The surface this binder covers has two parts: the exposed edge of a β-strand, and a helix beside it that presents a row of mostly nonpolar side chains. Charged and aromatic residues lie around the rim. The target is a 4a-hydroxytetrahydrobiopterin dehydratase from Bacteroidota, and the binder is an 85-residue miniprotein. Every structure and outcome here comes from prediction, and none was measured in a lab.

Target sequence: MAGNNRNHLWDHKETRLERTFVLPSFQASLDFVAAVGAIAEACNHHPFIAIDYRTVVLYSTTHDEGNVVTDLDHELAQKIDAAFAAVD

Starting binder: RRRRVMEIEIARLAEMSAAEREALVRFLARPFGPFAAFLRRRAARGGRLRVSAADGEPLTLRHRYRDEDGRERETELTFTAEELR

Folding the sequences together gives this model.
Amino acid sequence: MAGNNRNHLWDHKETRLERTFVLPSFQASLDFVAAVGAIAEACNHHPFIAIDYRTVVLYSTTHDEGNVVTDLDHELAQKIDAAFAAVD
Amino acid sequence: RRRRVMEIEIARLAEMSAAEREALVRFLARPFGPFAAFLRRRAARGGRLRVSAADGEPLTLRHRYRDEDGRERETELTFTAEELR
């Protein structure tokens, strides 16, 4: 289950984590983004959210550390993945 | 964390149905109060919207769209919490 990070579902770019989610409808995209917002508030760490109809792209980076990926980004990604897994 | 920024970008507004654009307006306007009519007008023009909100700062709305002459335009507005009530 390899790789050198704990979550291979996210693309690990030089300055950010990013993942694309495809939802079954536009309303599902909005509902998912609402859930992501709640997670971000709970973690006190917020992603950039791009909604392209039924496609949602999330980018996470730690601006306070000079736009690099930190444990905060990995924690956020794991919680978002769990929320997505619960989507019907 | 005083530098937290929630940013949401919505693309391809012209490709949404009227019902879907209304769902988007209600989604965005619900936490922001009575500017739903403004959002409806912007969404109906198509293009791309970007909403940014950070702790203690006004909400920023940026709209990129193509005008009647086919040229790309971008407008930016900021709204205080009182203006959004």

In the starting model, the binder's first strand pairs with the target's edge strand through backbone hydrogen bonds to target I49 and I51. The binder's first helix lies against target F26, L30, V33 and A34. Each variant is compared with the parent sequence, the best design so far, and mutations always refer to the binder.

The first variant is A11D. Just past the binder's first strand, A11 makes a backbone hydrogen bond with target I51 and rests against target D52. The variant ranks far worse, and the model can no longer place the binder reliably. The likely cause is repulsion between the new aspartate and the target's, right where the strand pairing ends.

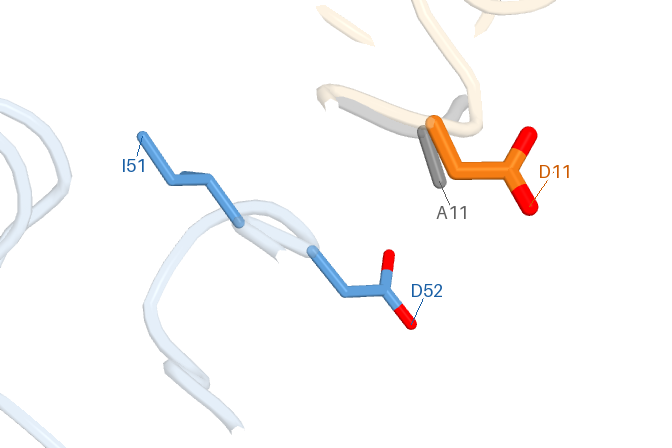
A11D beside target I51 and D52, with the old side chain in gray, the new one in orange and target residues in blue. Throughout, dashed lines are the polar contacts of just the one model drawn; the text goes by what most predictions agree on, which may be fewer bonds.

V5G and A23L come as a pair. V5, in the binder's N-terminal loop, grazes target H46, while A23, in the first helix, only brushes target Q27 and L30. Predicted binding is greatly reduced, with no dependable docking. Glycine may loosen the loop or leucine may crowd the target's helix, but the two effects cannot be separated.

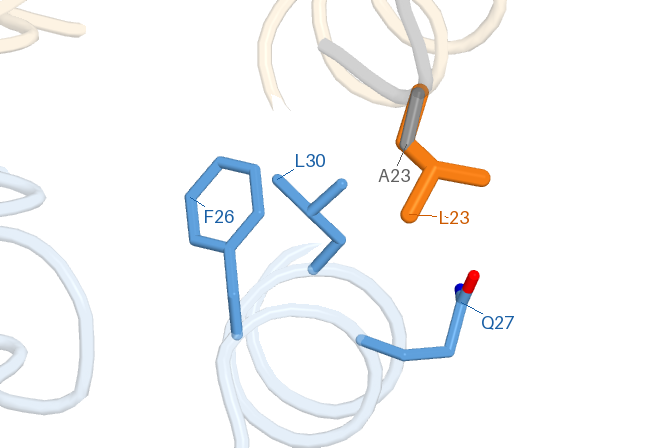
A23L with target F26, Q27 and L30.

R3F changes an N-terminal loop arginine that makes only glancing contact with target D64. The modelled interaction gets much stronger. F3 now lies on target A34 and G37, whose small or absent side chains leave a flat patch on the helix. An aromatic ring probably covers that patch much better than a flexible, charged side chain can. R3F joins the parent sequence.

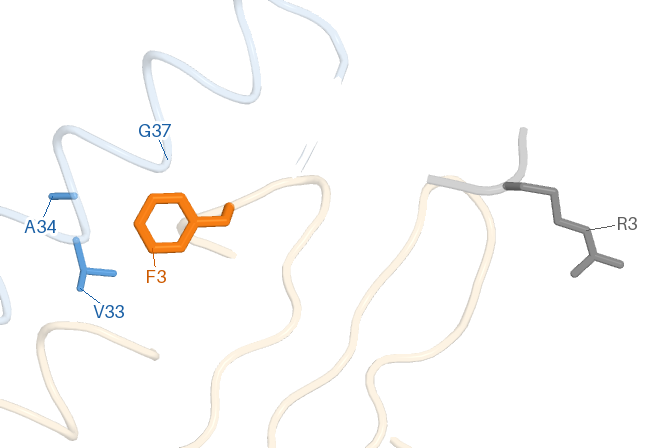
R3F with target V33, A34 and G37, the old binder superimposed on the new pose.

In this parent, V5 sits snugly against target H46, and V5H swaps it for histidine. The variant ranks worse. H5 only skims target H46, and F3 loses its contacts with target A34 and G37. The compact, branched valine seems to help hold the loop where the phenylalanine can reach the helix.

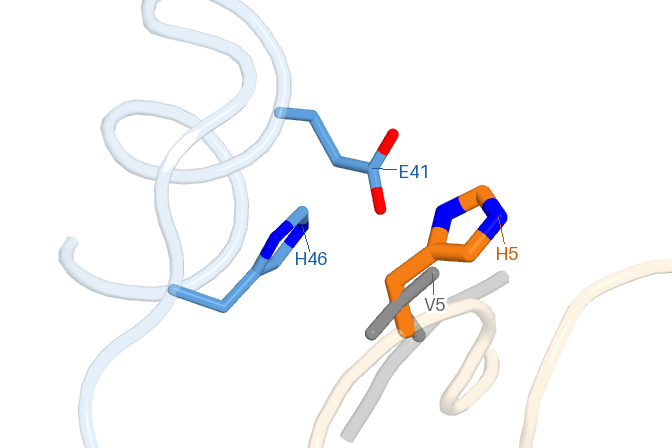
V5H with target E41 and H46.

V5N with A11S alters both the valine on target H46 and the alanine next to target I51 and D52. The calculation disfavors the pair. S11 keeps the backbone pairing and adds hydrogen bonds to target D52 and the backbone of target I51. But N5 hardly reaches target H46, and F3 again leaves its patch. The resemblance to V5H points toward position 5, although the serine's own effect is unknown.

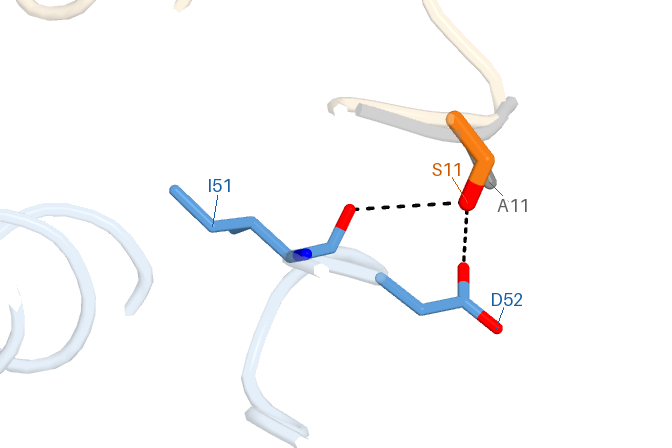
A11S with target I51 and D52.

E9R and L24E are made together. E9, in the first strand, lies against target F48 and pairs its backbone with target I49 and I51. L24, in the first helix, contacts target F26. The modelled interaction gets much weaker, and no reliable complex emerges. A charge in place of leucine against an aromatic ring is plausibly costly, though the charge reversal on the strand could also contribute.

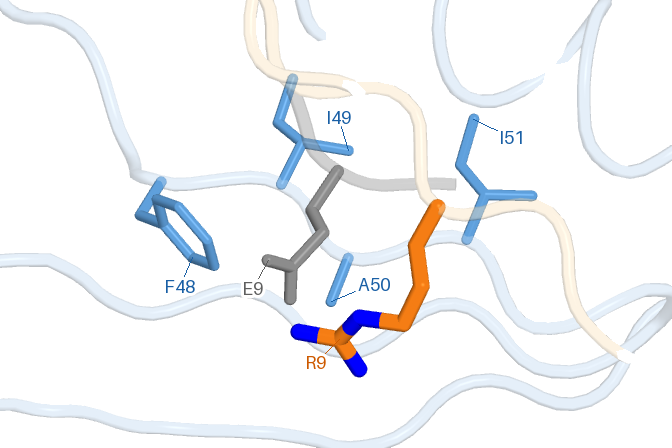
E9R with target F48, I49, A50 and I51, the variant overlaid on the earlier design's pose.

R4H replaces the loop arginine that forms a salt bridge with target E41. It is strongly disfavored by the calculation. H4 hydrogen bonds to target E41 and touches both it and target H46, but binder F3 and V5 lose their packing. Histidine is shorter and mostly uncharged, so it may meet the glutamate only by pulling the loop out of position.

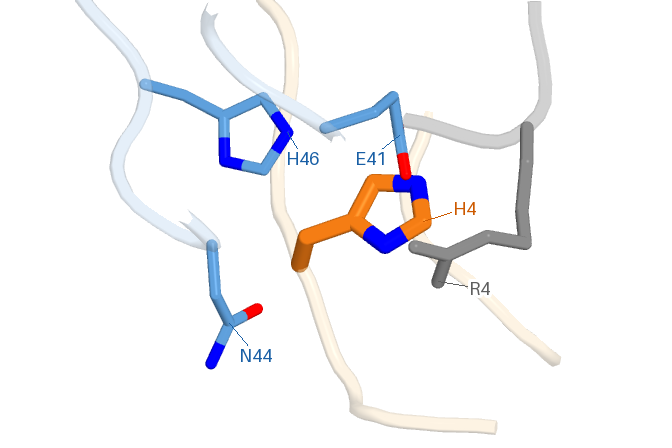
R4H with target E41, N44 and H46, the old binder superimposed on the new pose.

R50, on the binder's second strand, leans on target F48, and R50F makes it aromatic. The variant ranks much worse. F50 finds no lasting contact with the target. Binder E9 gains a contact with target A50, while F3 loses target A34. Arginine's long, flexible side chain can apparently reach a ring that the rigid phenylalanine cannot.

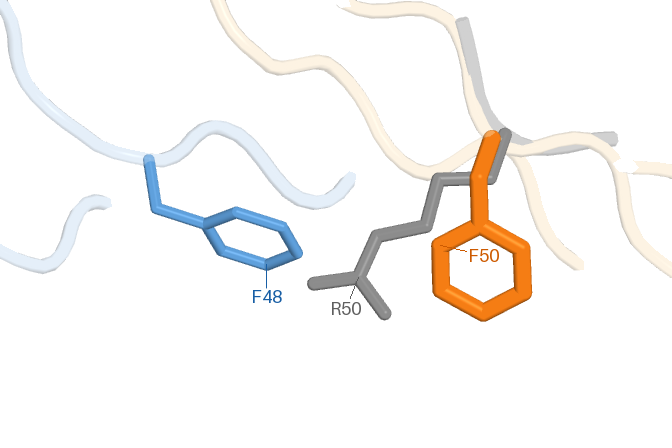
R50F with target F48.

R12F and E20D change two charged residues. R12, in the loop after the first strand, packs against target D52 and forms a salt bridge with it. E20, in the first helix, lies against target F26 and Y53 and hydrogen bonds to the tyrosine. Predicted binding drops sharply, and the binder's placement becomes uncertain. Phenylalanine cannot form the salt bridge, and aspartate may be too short for the hydrogen bond. Either could be responsible.

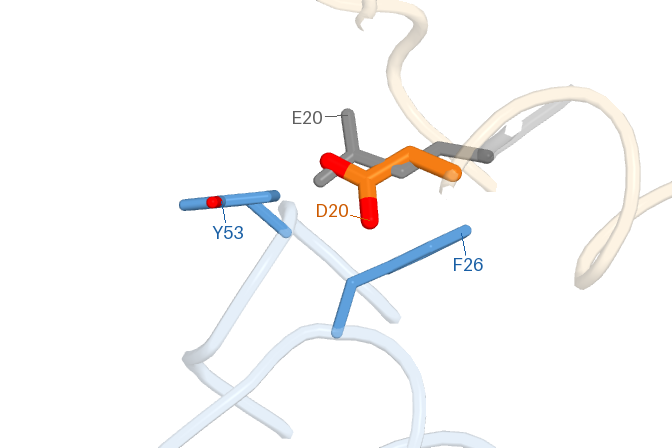
E20D with target F26 and Y53.

R45Q sits in the binder's second helix, where the arginine has no persistent contact with the target. The variant ranks far below its parent. Q45 makes no lasting contact either, and the only noted change is that F3 slips off target A34. The contacts do not explain so large an effect.

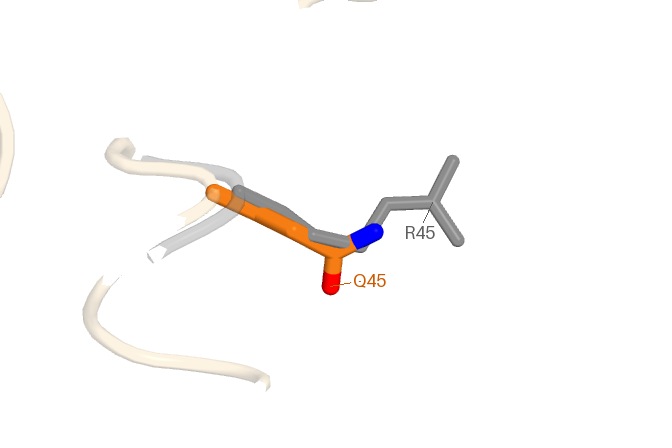
R45Q, with no target residue close enough to draw.

E20R reverses the charge of the glutamate that meets target F26 and Y53. The modelled interaction becomes far weaker, with no trustworthy arrangement of the two chains. This mutation stands alone, so position 20 itself matters. Glutamate's length and its ability to accept a hydrogen bond from the tyrosine probably both suit the site.

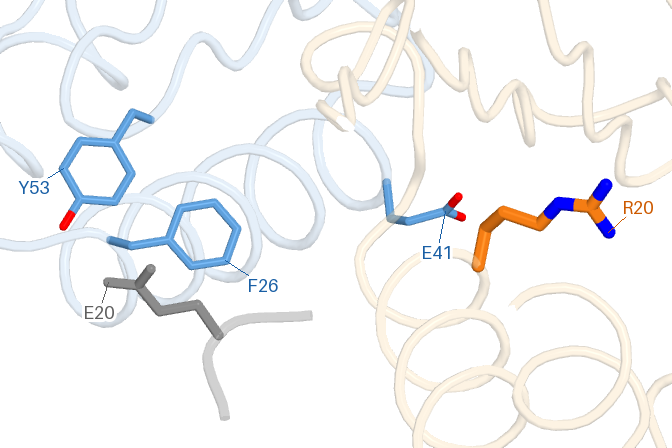
E20R with target F26, E41 and Y53, the variant overlaid on the earlier design's pose.

L24S puts serine in place of the helix leucine that rests on target F26. The calculation strongly disfavors it and cannot settle on a binding mode. Serine is small and polar, so it likely leaves the ring uncovered and may also destabilize the binder's helix. A need for nonpolar bulk here would fit the variant containing L24E as well.

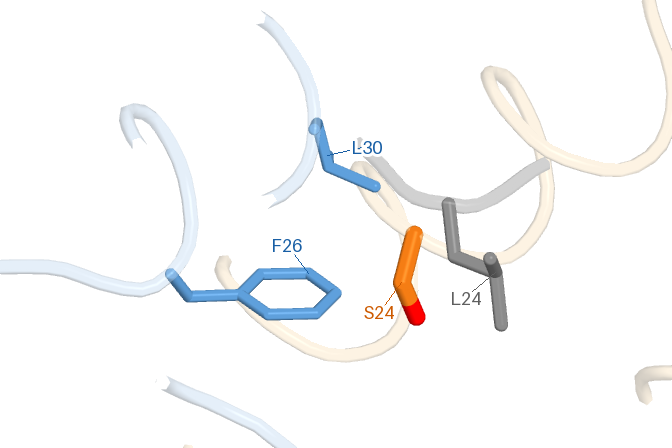
L24S with target F26 and L30.

E7Y lies in the first strand, where the glutamate touches target F48 and shares a backbone hydrogen bond with target I49. Predicted binding is much reduced. Y7 keeps both interactions, yet F3 loses target A34. The larger ring may nudge the neighboring loop, but the contacts offer little explanation for a drop of this size.

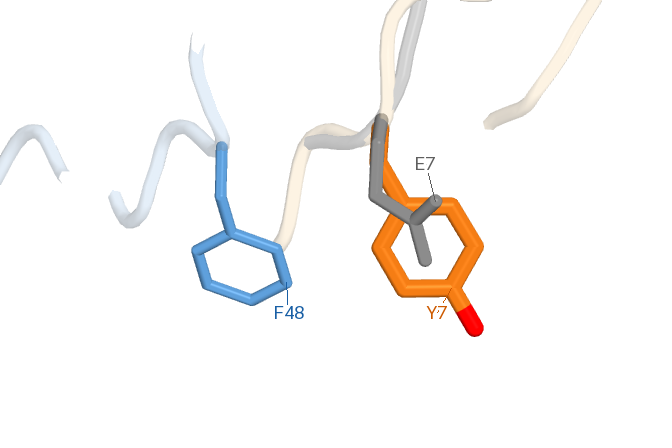
E7Y with target F48.

R50W returns to the arginine lying on target F48, this time with tryptophan. It ranks worse than the parent. Like phenylalanine before it, W50 fails to hold any contact with the target. Having an aromatic neighbor is evidently no guarantee of stacking, probably because the ring cannot adopt a suitable position from this strand.

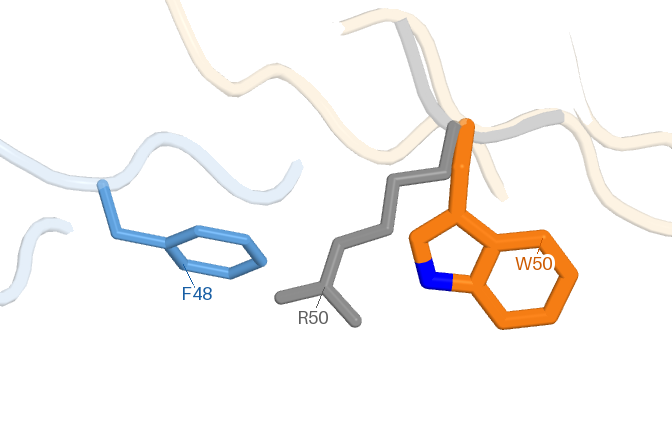
R50W with target F48.

F27I is combined with R50V. F27, in the first helix, spans target L30, V33 and A34, and R50 contacts target F48. The pair is heavily disfavored, leaving no convincing model of the complex. Both replacements are shorter and β-branched, so isoleucine may cover less of the target's helix and valine may fall short of its ring. Neither can be singled out.

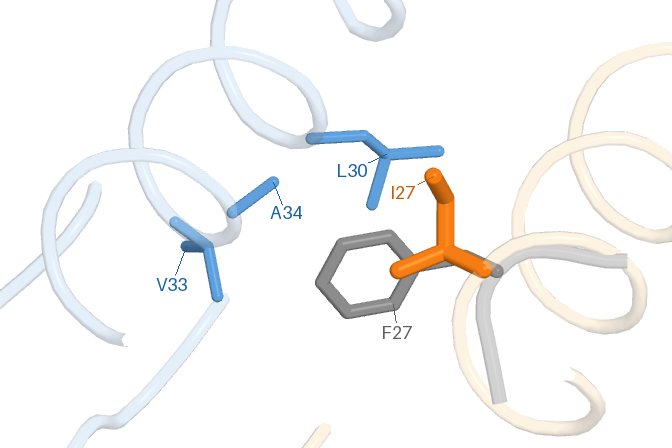
F27I with target L30, V33 and A34.

R26A trims an arginine in the binder's first helix that makes no consistent contact with the target. The variant ranks much worse. A26 also stays clear of the target, and no contact changes elsewhere account for the result. An effect on the binder's own fold or overall charge is possible, but speculative.

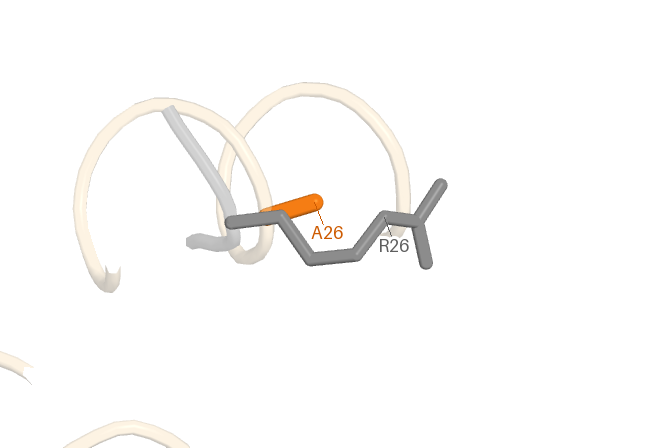
R26A, with no target residue near enough to show.

I10L comes with A23Q. I10, in the first strand, packs against target I51, and A23 lightly touches target Q27 and L30. The modelled interaction weakens greatly, and the docking becomes unreliable. Leucine favors strands less than isoleucine does, and glutamine may need more room than position 23 offers. Crowding would also fit the earlier A23L, though neither mutation at that position was made alone.

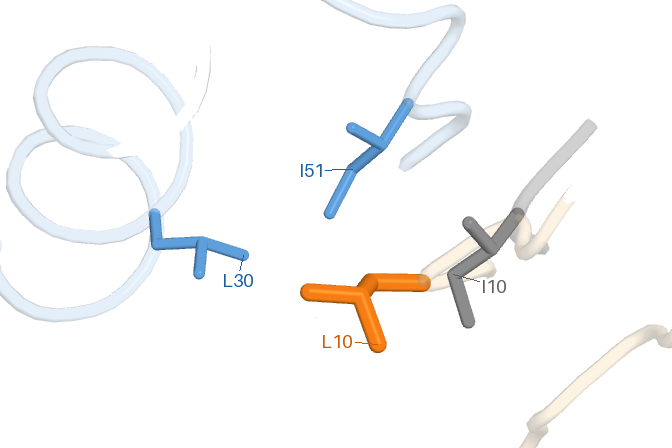
I10L with target L30 and I51, the variant overlaid on the earlier design's pose.

M16L is paired with A43L. M16, in the loop before the first helix, touches target F26, while A43, in the second helix, has no regular contact with the target. Predicted binding is improved. L16 keeps target F26 and also reaches target Y53, whereas L43 remains out of contact. A branched leucine fitting against both rings is the more visible explanation, but A43L could help through the binder's fold. Both mutations are carried forward.

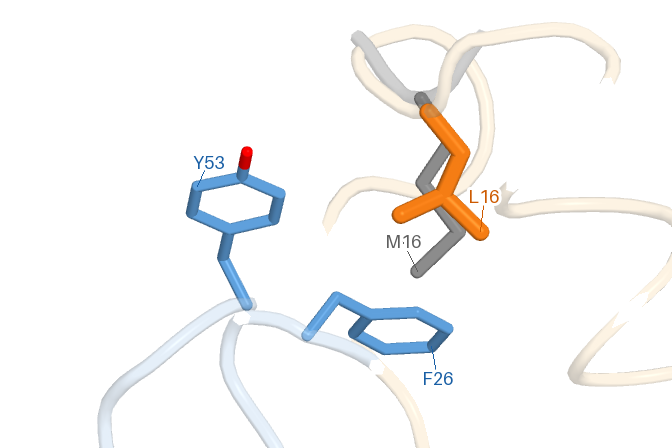
M16L with target F26 and Y53.

The best design overall carries R3F, M16L and A43L. It ranks far better than the starting binder, and its interface is predicted with confidence. In this model, binder R4 and V5 both make backbone hydrogen bonds to target E41, and the R4 salt bridge is no longer seen.

Final binder: RRFRVMEIEIARLAELSAAEREALVRFLARPFGPFAAFLRRRLARGGRLRVSAADGEPLTLRHRYRDEDGRERETELTFTAEELR

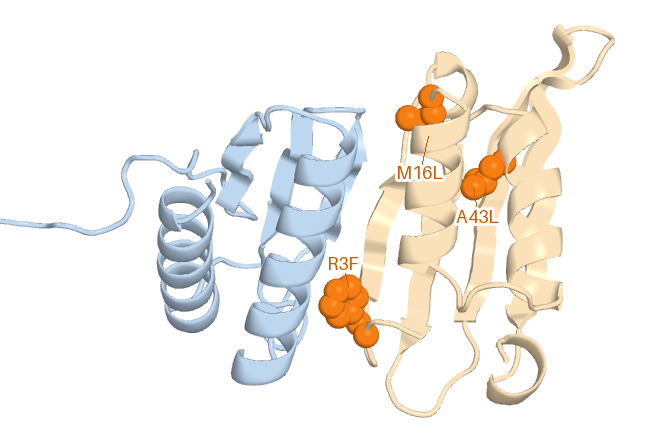
The whole final complex, with the target in pale blue, the binder in pale orange and side chains that differ from the start as orange spheres.

For this target, the predictions favor a binder that pairs with the edge strand and covers the nonpolar surface beside it. Binder positions 7 to 11 supply the backbone pairing with target I49 and I51, with isoleucines at 8 and 10 packing alongside. Glutamates at 7 and 9 and an arginine at 50 lie against target F48. Near target D52, the preferred design has a small, uncharged residue at 11 and a positive one at 12.

On the target's helix, the predictions favor an aromatic ring at binder position 3 over target A34 and G37, the clearest single gain. Arginine at 4 and valine at 5 appear to keep that ring seated, and phenylalanine at 27 covers target L30, V33 and A34. Around target F26 and Y53, the favored set is leucine at 16, glutamate at 20 and leucine at 24.

The calculation disfavors an acid at 11, a positive charge at 20, polar residues at 5 or 24, tyrosine at 7 and aromatic rings at 50. Larger residues at 23 are suspect too. Even the arginines at 26 and 45, which make no lasting contact with the target, are best kept. New hydrogen bonds are no assurance of better predicted binding, especially when the phenylalanine at 3 loses its seat.